# Fitting a minibinder to endonuclease YncB

How can one small protein complement a surface that mixes acidic side chains, aromatic rings and exposed loop backbone? This site on the bacterial endonuclease YncB, of the thermonuclease family, posed that problem: polar groups need new partners when they lose water, while nonpolar surfaces favor burial.

Target sequence: MSAAFSICDGSHRANCVVDGDTFWFEGQKIRIADIDTPELSPPRCEAERIKGEAAKSRLLTLLNAGKFSLAAGFRDEDKYGRKLRTVFRAGNSLGDALIKEGLARSWDGARHGWCQGG

Starting 66-residue minibinder: QPTFDQYIAYAEKHKPKKAKKLKRAQRLLEKGEAKGRRYLKKQGFSPAFIEGFLRAYREYVRRLRQ

Computed backbone of the complex, before any changes:
Amino acid sequence: MSAAFSICDGSHRANCVVDGDTFWFEGQKIRIADIDTPELSPPRCEAERIKGEAAKSRLLTLLNAGKFSLAAGFRDEDKYGRKLRTVFRAGNSLGDALIKEGLARSWDGARHGWCQGG
Amino acid sequence: QPTFDQYIAYAEKHKPKKAKKLKRAQRLLEKGEAKGRRYLKKQGFSPAFIEGFLRAYREYVRRLRQ
């Protein structure tokens, strides 16, 4: 599957990126399973803002780079009603790509800050 | 669609306790798909995950028989 993605600039988008771990695809809000990226709504410090913007931009580039597949997470939705999905391309998780680039961390069920030393 | 091996590798990296359950499910699937599906449901995996995982398992088995 593929689509042309943009950065979200309104409340109703079909295919747009919200931040480094959240995007809209075909009218559904997708949370990328098992990773966490810096928060942008609002960021808690300048370091978080900078890395969060980098993660958002990178996810946009990755989603636009070609075909991908969505695999359902172990749960279908989080407590906010977002669809939990893993995004794969050519056998590789895009979430894992973000982790390798230092733009995301593995999500272990707890919040971890981005403002202490990094 | 991830391959069966990719489902297992992903779980081993991110959720090792769930990966153990998926490997248990694989052993049950070898005895019958209904047994494996029932086990996965009992362990709390979502229906959407189970369908994707079983589709990958069927493809994995099909390729082994070539």
């Amino acid at each position: 599957m593929s689509a042309a993605f943009s950065i979200c600039d309104g409340s109703h988008r079909a295919n747009c990126v919200v931040d480094g771990d959240t995007f809209w695809f075909e009218g559904q809000k997708i949370r990328i399973a098992d990773i966490d990226t810096p928060e942008l709504s609002p960021p808690r410090c300048e370091a978080e803002r900078i890395k969060g913007e980098a993660a958002k931009s990178r996810l946009l580039t990755l989603l636009n780079a070609g075909k991908f597949s969505l695999a359902a997470g172990f749960r279908d939705e989080d407590k906010y009603g977002r669809k939990l999905r893993t995004v794969f391309r050519a056998g590789n998780s895009l979430g894992d790509a973000l982790i390798k680039e230092g733009l995301a961390r593995s999500w272990d069920g707890a919040r971890h800050g981005w403002c202490q030393g990094g | 669609q991830p391959t069966f091996d990719q489902y297992i590798a992903y779980a081993e990296k991110h959720k090792p306790k769930k990966a153990k359950k998926l490997k248990r499910a694989q052993r049950l699937l070898e005895k019958g798909e209904a047994k494996g599906r029932r086990y996965l449901k009992k362990q709390g995996f979502s229906p959407a995950f189970i369908e994707g995982f079983l589709r990958a398992y069927r493809e994995y088995v099909r390729r082994l028989r070539q």

All structures were computer models, and all effects on binding were predicted from them rather than measured. Each mutant was made from, and compared with, the best design so far, called the baseline. Mutations always refer to the binder.

## 1. K18I+S46H

K18I+S46H ranked far lower than the starting design. Binder K18, in helix 2, had rested against target F74, while loop residue S46 hydrogen-bonded to the backbone of target G73 and F74. Histidine may have been too bulky to replace serine there, but the mutant could not be placed reliably on the target.

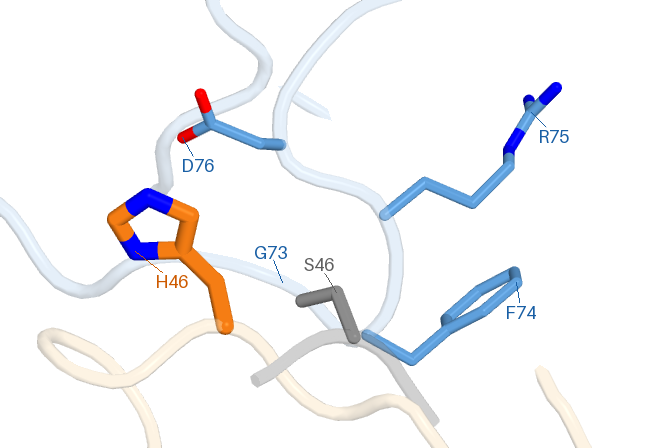
S46H beside target G73, F74, R75 and D76, with the old side chain gray, the new one orange and target residues blue. Throughout, dashed lines are the polar contacts of just the one model drawn; the discussion ignores those that don't recur across predictions.

## 2. Y10N+K18M

Y10N+K18M came out behind in the prediction. In binder helix 1, N10 kept tyrosine's hydrogen bond to target D34 and contact with F88, but lost its bonds to T86 and the A33 backbone. Binder M18 still touched target F74, although binder K15 no longer did. Either mutation could have been responsible.

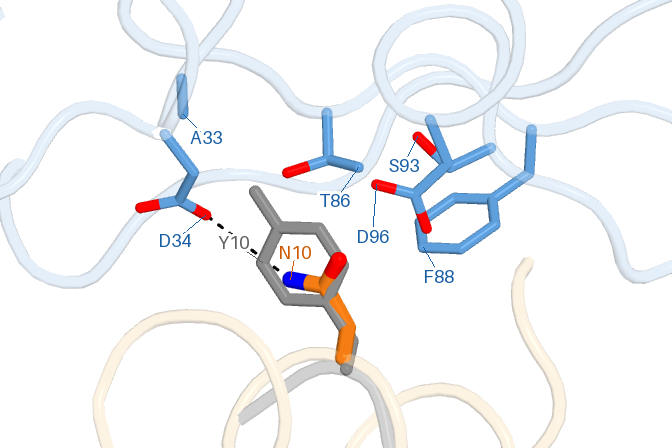
Y10N near target A33, D34, T86 and F88.

## 3. H14Y+A48K

H14Y+A48K was a poorer predicted binder. H14, in binder helix 1, had lain against target D34 and hydrogen-bonded to D96, whereas A48, in helix 4, only grazed target A72 and D76. Tyrosine may have fitted badly between the aspartates, though the mutant's position was uncertain.

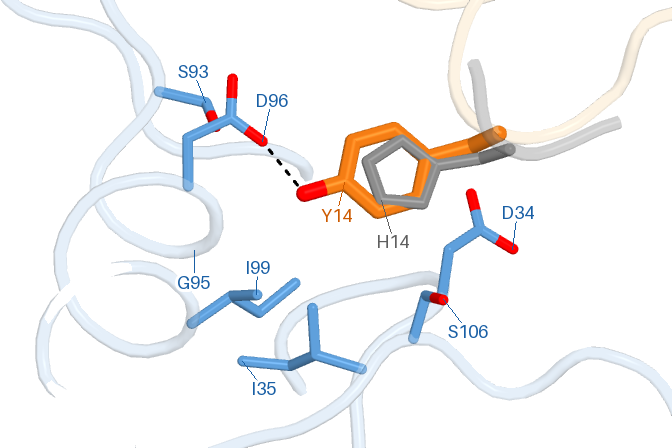
H14Y near target D34, D96 and S106.

## 4. Q1D+P2A+K15Y

Q1D+P2A+K15Y was expected to reduce affinity greatly. The backbone of binder Q1 had bonded to target S69, P2 had touched target A71 and F88, and loop residue K15 had formed a salt bridge with target D34. No dependable complex emerged to show which change mattered.

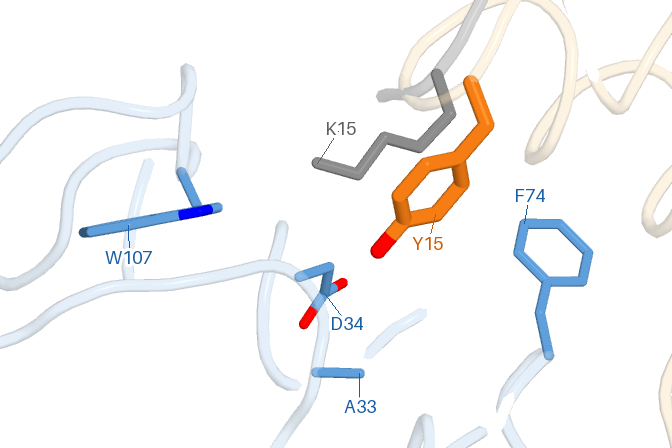
K15Y near target D34, F74 and W107.

## 5. K18I+S46Y+A48V

K18I+S46Y+A48V fell far behind in the prediction. All three binder positions had bordered the target stretch from A72 to D76. Larger side chains at 46 and 48 may have obstructed the close approach that backbone hydrogen bonds require, but the new contacts could not be established.

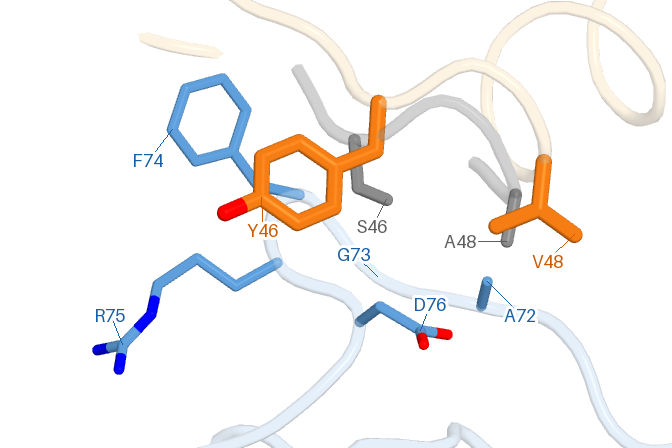
S46Y+A48V beside target residues A72 to D76.

## 6. K13A+S46P

K13A+S46P ranked lower, and its binding geometry was unresolved. Alanine removed the charge with which K13, in binder helix 1, had paired with target D96. Proline, lacking both a hydroxyl and a backbone NH, could not donate hydrogen bonds to the target loop as serine could. Either loss was a plausible cause.

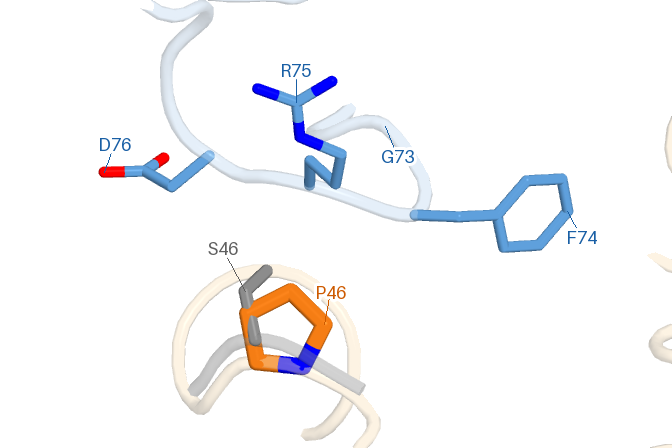
S46P beside target G73, F74, R75 and D76.

## 7. P2K+K18W

P2K+K18W made a much poorer predicted binder. A flexible cation replaced the proline against target A71 and F88, and a bulky indole replaced the lysine against target F74. Either might have disturbed the fit, but the model was too uncertain to tell.

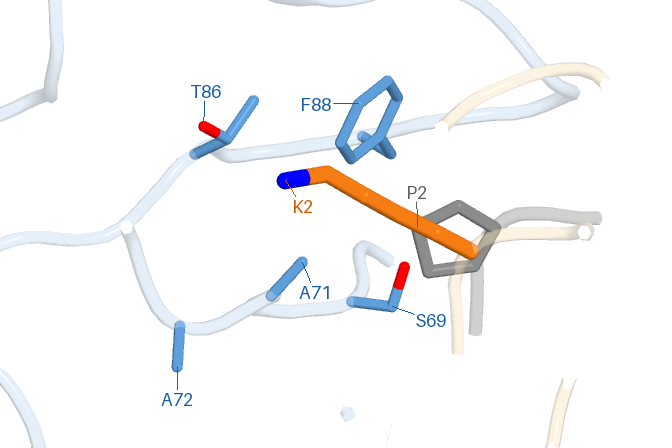
P2K laid onto the baseline's pose, near target S69, A71 and F88.

## 8. K13R+K15F

K13R+K15F ranked far higher and replaced the starting design as the baseline. Binder R13 preserved the salt bridge to target D96. F15 gave up lysine's salt bridge to target D34, instead laying its ring against both D34 and F74.

Elsewhere, binder Y7 gained contact with target F88, and H14 with target D96. Binder P2 lost contact with target A71, Y10 with the target A33 backbone, and S46 with target D76. Aromatic packing at position 15 plausibly outweighed these losses, although arginine may also have contributed.

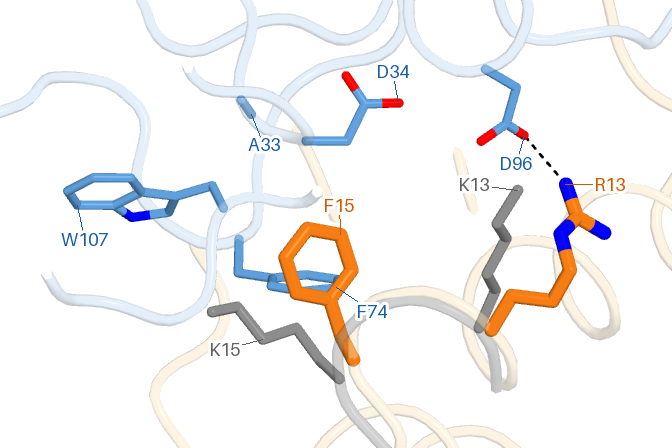
K13R+K15F near target D34, F74, D96 and W107.

## 9. Q6E+Y10N

Q6E+Y10N came out ahead in the prediction, and both mutations were kept. In binder helix 1, Q6 had only brushed target A90 and G91, whereas E6 sat against G91 and hydrogen-bonded to its backbone. N10 retained contact with target D34 and F88 but lost T86 and S93. Binder P2 and Y7 now reached target A71, Y7 leaving F88, and binder H14 settled against target S106.

Y10N had also appeared in the lower-ranked mutant 2, so the accompanying mutation or the changed baseline apparently made the difference.

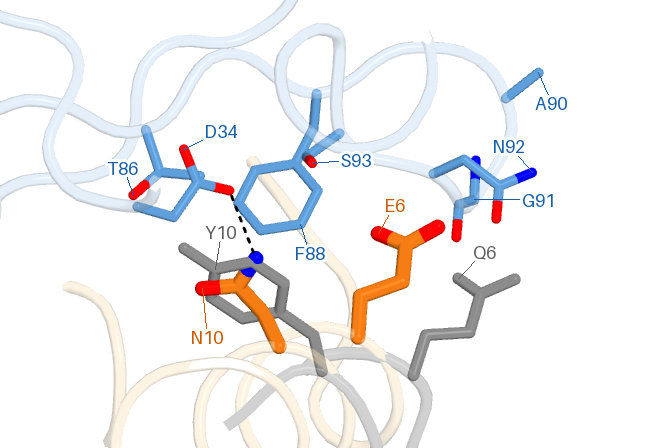
Q6E+Y10N near target D34, T86, F88 and G91.

## 10. F15L+F49Y

F15L+F49Y was expected to reduce affinity sharply. Binder F15 had spanned target D34, F74 and W107 in this baseline, but leucine reached only D34. Binder N10 and H14 also lost their hydrogen bonds to that aspartate. In helix 4, Y49 kept phenylalanine's contacts with target G73 and F74. This pattern suggested that losing the ring at 15 loosened its neighbors, without ruling out a cost from F49Y.

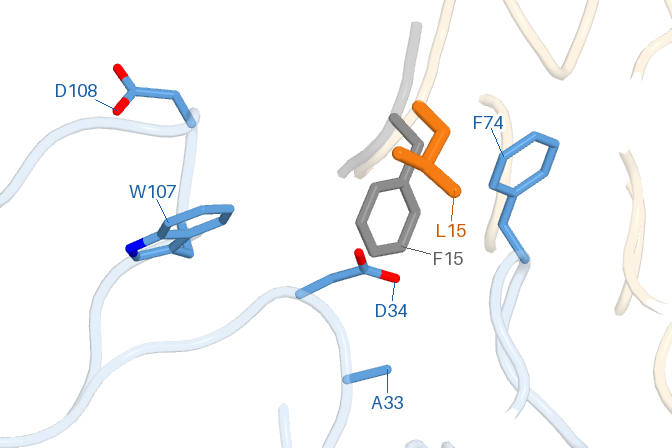
F15L near target D34, F74 and W107.

## 11. F15S+F49Y

F15S+F49Y ranked far lower and yielded no trustworthy complex. Small, polar serine presumably could not cover the target surface that binder F15 had occupied. Because F49Y was again present, the two positions remained confounded.

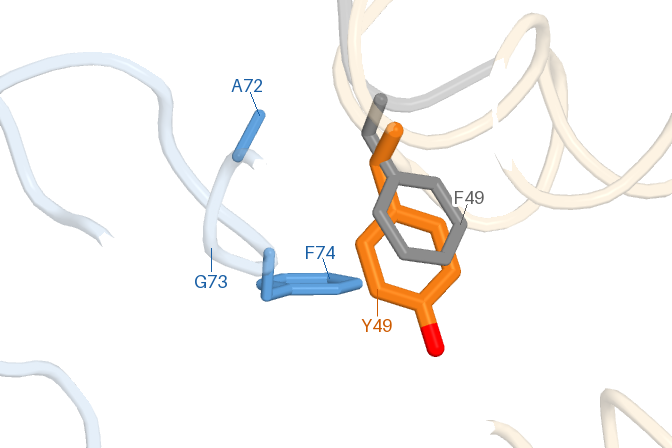
F49Y beside target A72, G73 and F74.

## 12. N10Y+H14N

N10Y+H14N was a much poorer predicted binder, with no clear placement. Binder H14 had hydrogen-bonded to target D96, S106 and the D34 backbone, a network that asparagine may have been too short to span. Tyrosine at 10 had been accommodated in earlier baselines, which cast more suspicion on H14N.

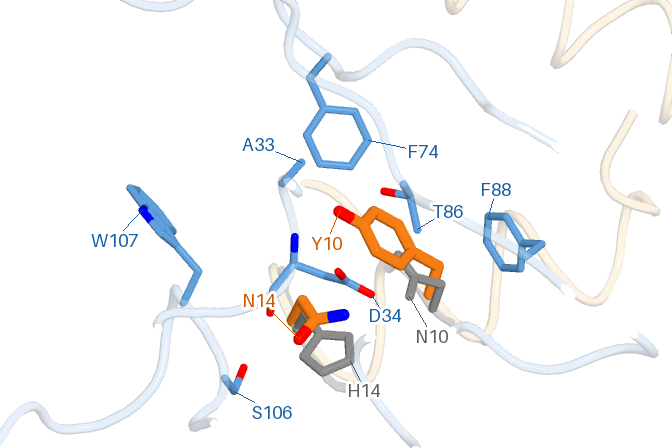
N10Y+H14N laid onto the baseline's pose, near target D34, F88 and S106.

## 13. N10G+F15Y+A48E

In the prediction, N10G+F15Y+A48E came out far behind. Glycine removed the amide that had bonded to target D34, tyrosine added a hydroxyl to a packed ring, and glutamate introduced negative charge near target D76. Each was a possible liability, but no reliable structure distinguished them.

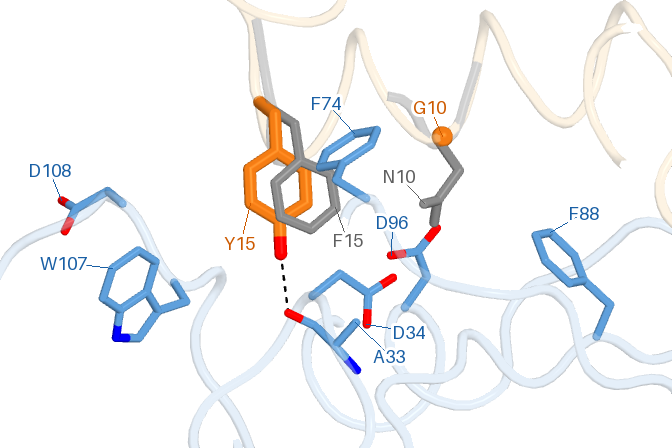
N10G+F15Y near target D34, F74, F88 and W107.

## 14. H14Q+S46R

H14Q+S46R ranked far below the baseline. It altered two hydrogen-bonding sites at once, the histidine between target D34 and D96 and the serine against target G73 and F74. Longer, more flexible side chains may have suited neither, although their contacts remained unknown.

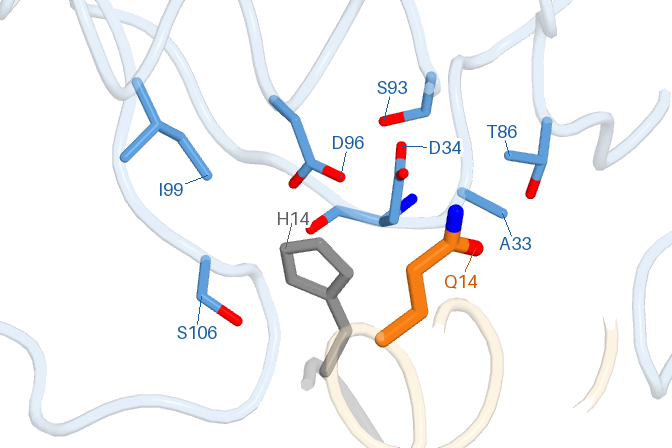
H14Q laid onto the baseline's pose, near target D34, D96 and S106.

## 15. R13E+K18I

A large drop in affinity was predicted for R13E+K18I. Glutamate reversed the charge that had paired with target D96, making repulsion a likely contributor, while branched isoleucine replaced the lysine against target F74. The mutant's orientation was too doubtful to check either effect.

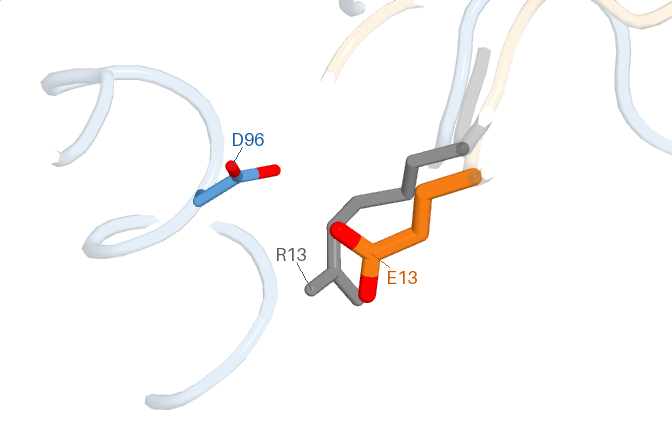
R13E laid onto the baseline's pose, opposite target D96.

## 16. Q1M+E6D+F45M

Q1M+E6D+F45M was expected to enhance affinity and was carried forward. Binder M1 kept the backbone bond to target S69, D6 touched target G91 without glutamate's hydrogen bond, and loop residue M45 took phenylalanine's place against target F74. Binder L22 joined the packing on F74, and S46 regained target D76. Flexible methionine may have let this region settle more closely, but the contacts did not single out one mutation.

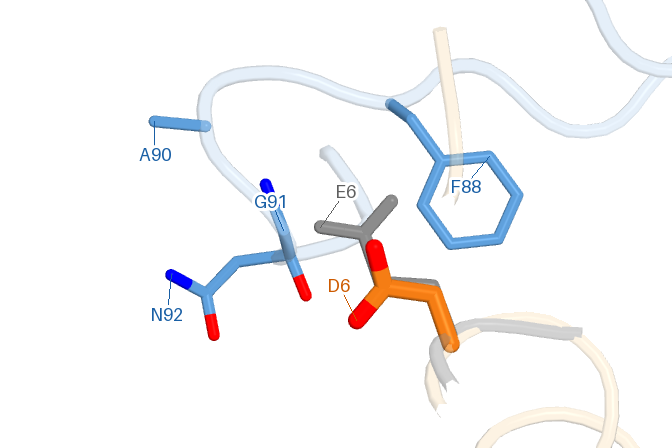
E6D near target F88, A90, G91 and N92.

## What the target favored

The best design was mutant 16, carrying Q1M+Q6D+Y10N+K13R+K15F+F45M relative to the start. It ranked far higher than the starting design, and its interface was predicted with confidence.

Final sequence: MPTFDDYIANAERHFPKKAKKLKRAQRLLEKGEAKGRRYLKKQGMSPAFIEGFLRAYREYVRRLRQ

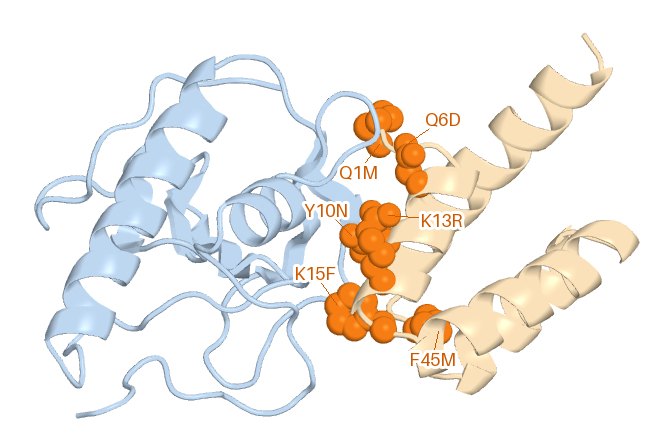
The final complex, with the target pale blue, the binder pale orange and side chains that differ from the start as orange spheres.

Because mutations always came in groups, the preference at each position remained an inference. The predictions favored surrounding target F74 with hydrocarbon-rich side chains: phenylalanine at binder position 15, supported by K18, L22, M45 and F49. Small, polar S46 of the binder tied down the backbone of the same target loop.

At the target's acidic patch, they favored a cation at binder position 13 facing D96, histidine at 14 linking target D34, D96 and S106, and a hydrogen-bond donor at 10 facing D34. Binder positions 1, 6 and 45 accepted more than one side chain.

The choices to avoid, judging by the lower-ranked mutants, were leucine, serine or tyrosine at binder position 15, tyrosine at 49, bulky residues or proline at 46, larger residues at 48, loss of the positive charge at 13, and replacement of P2, H14 or K18.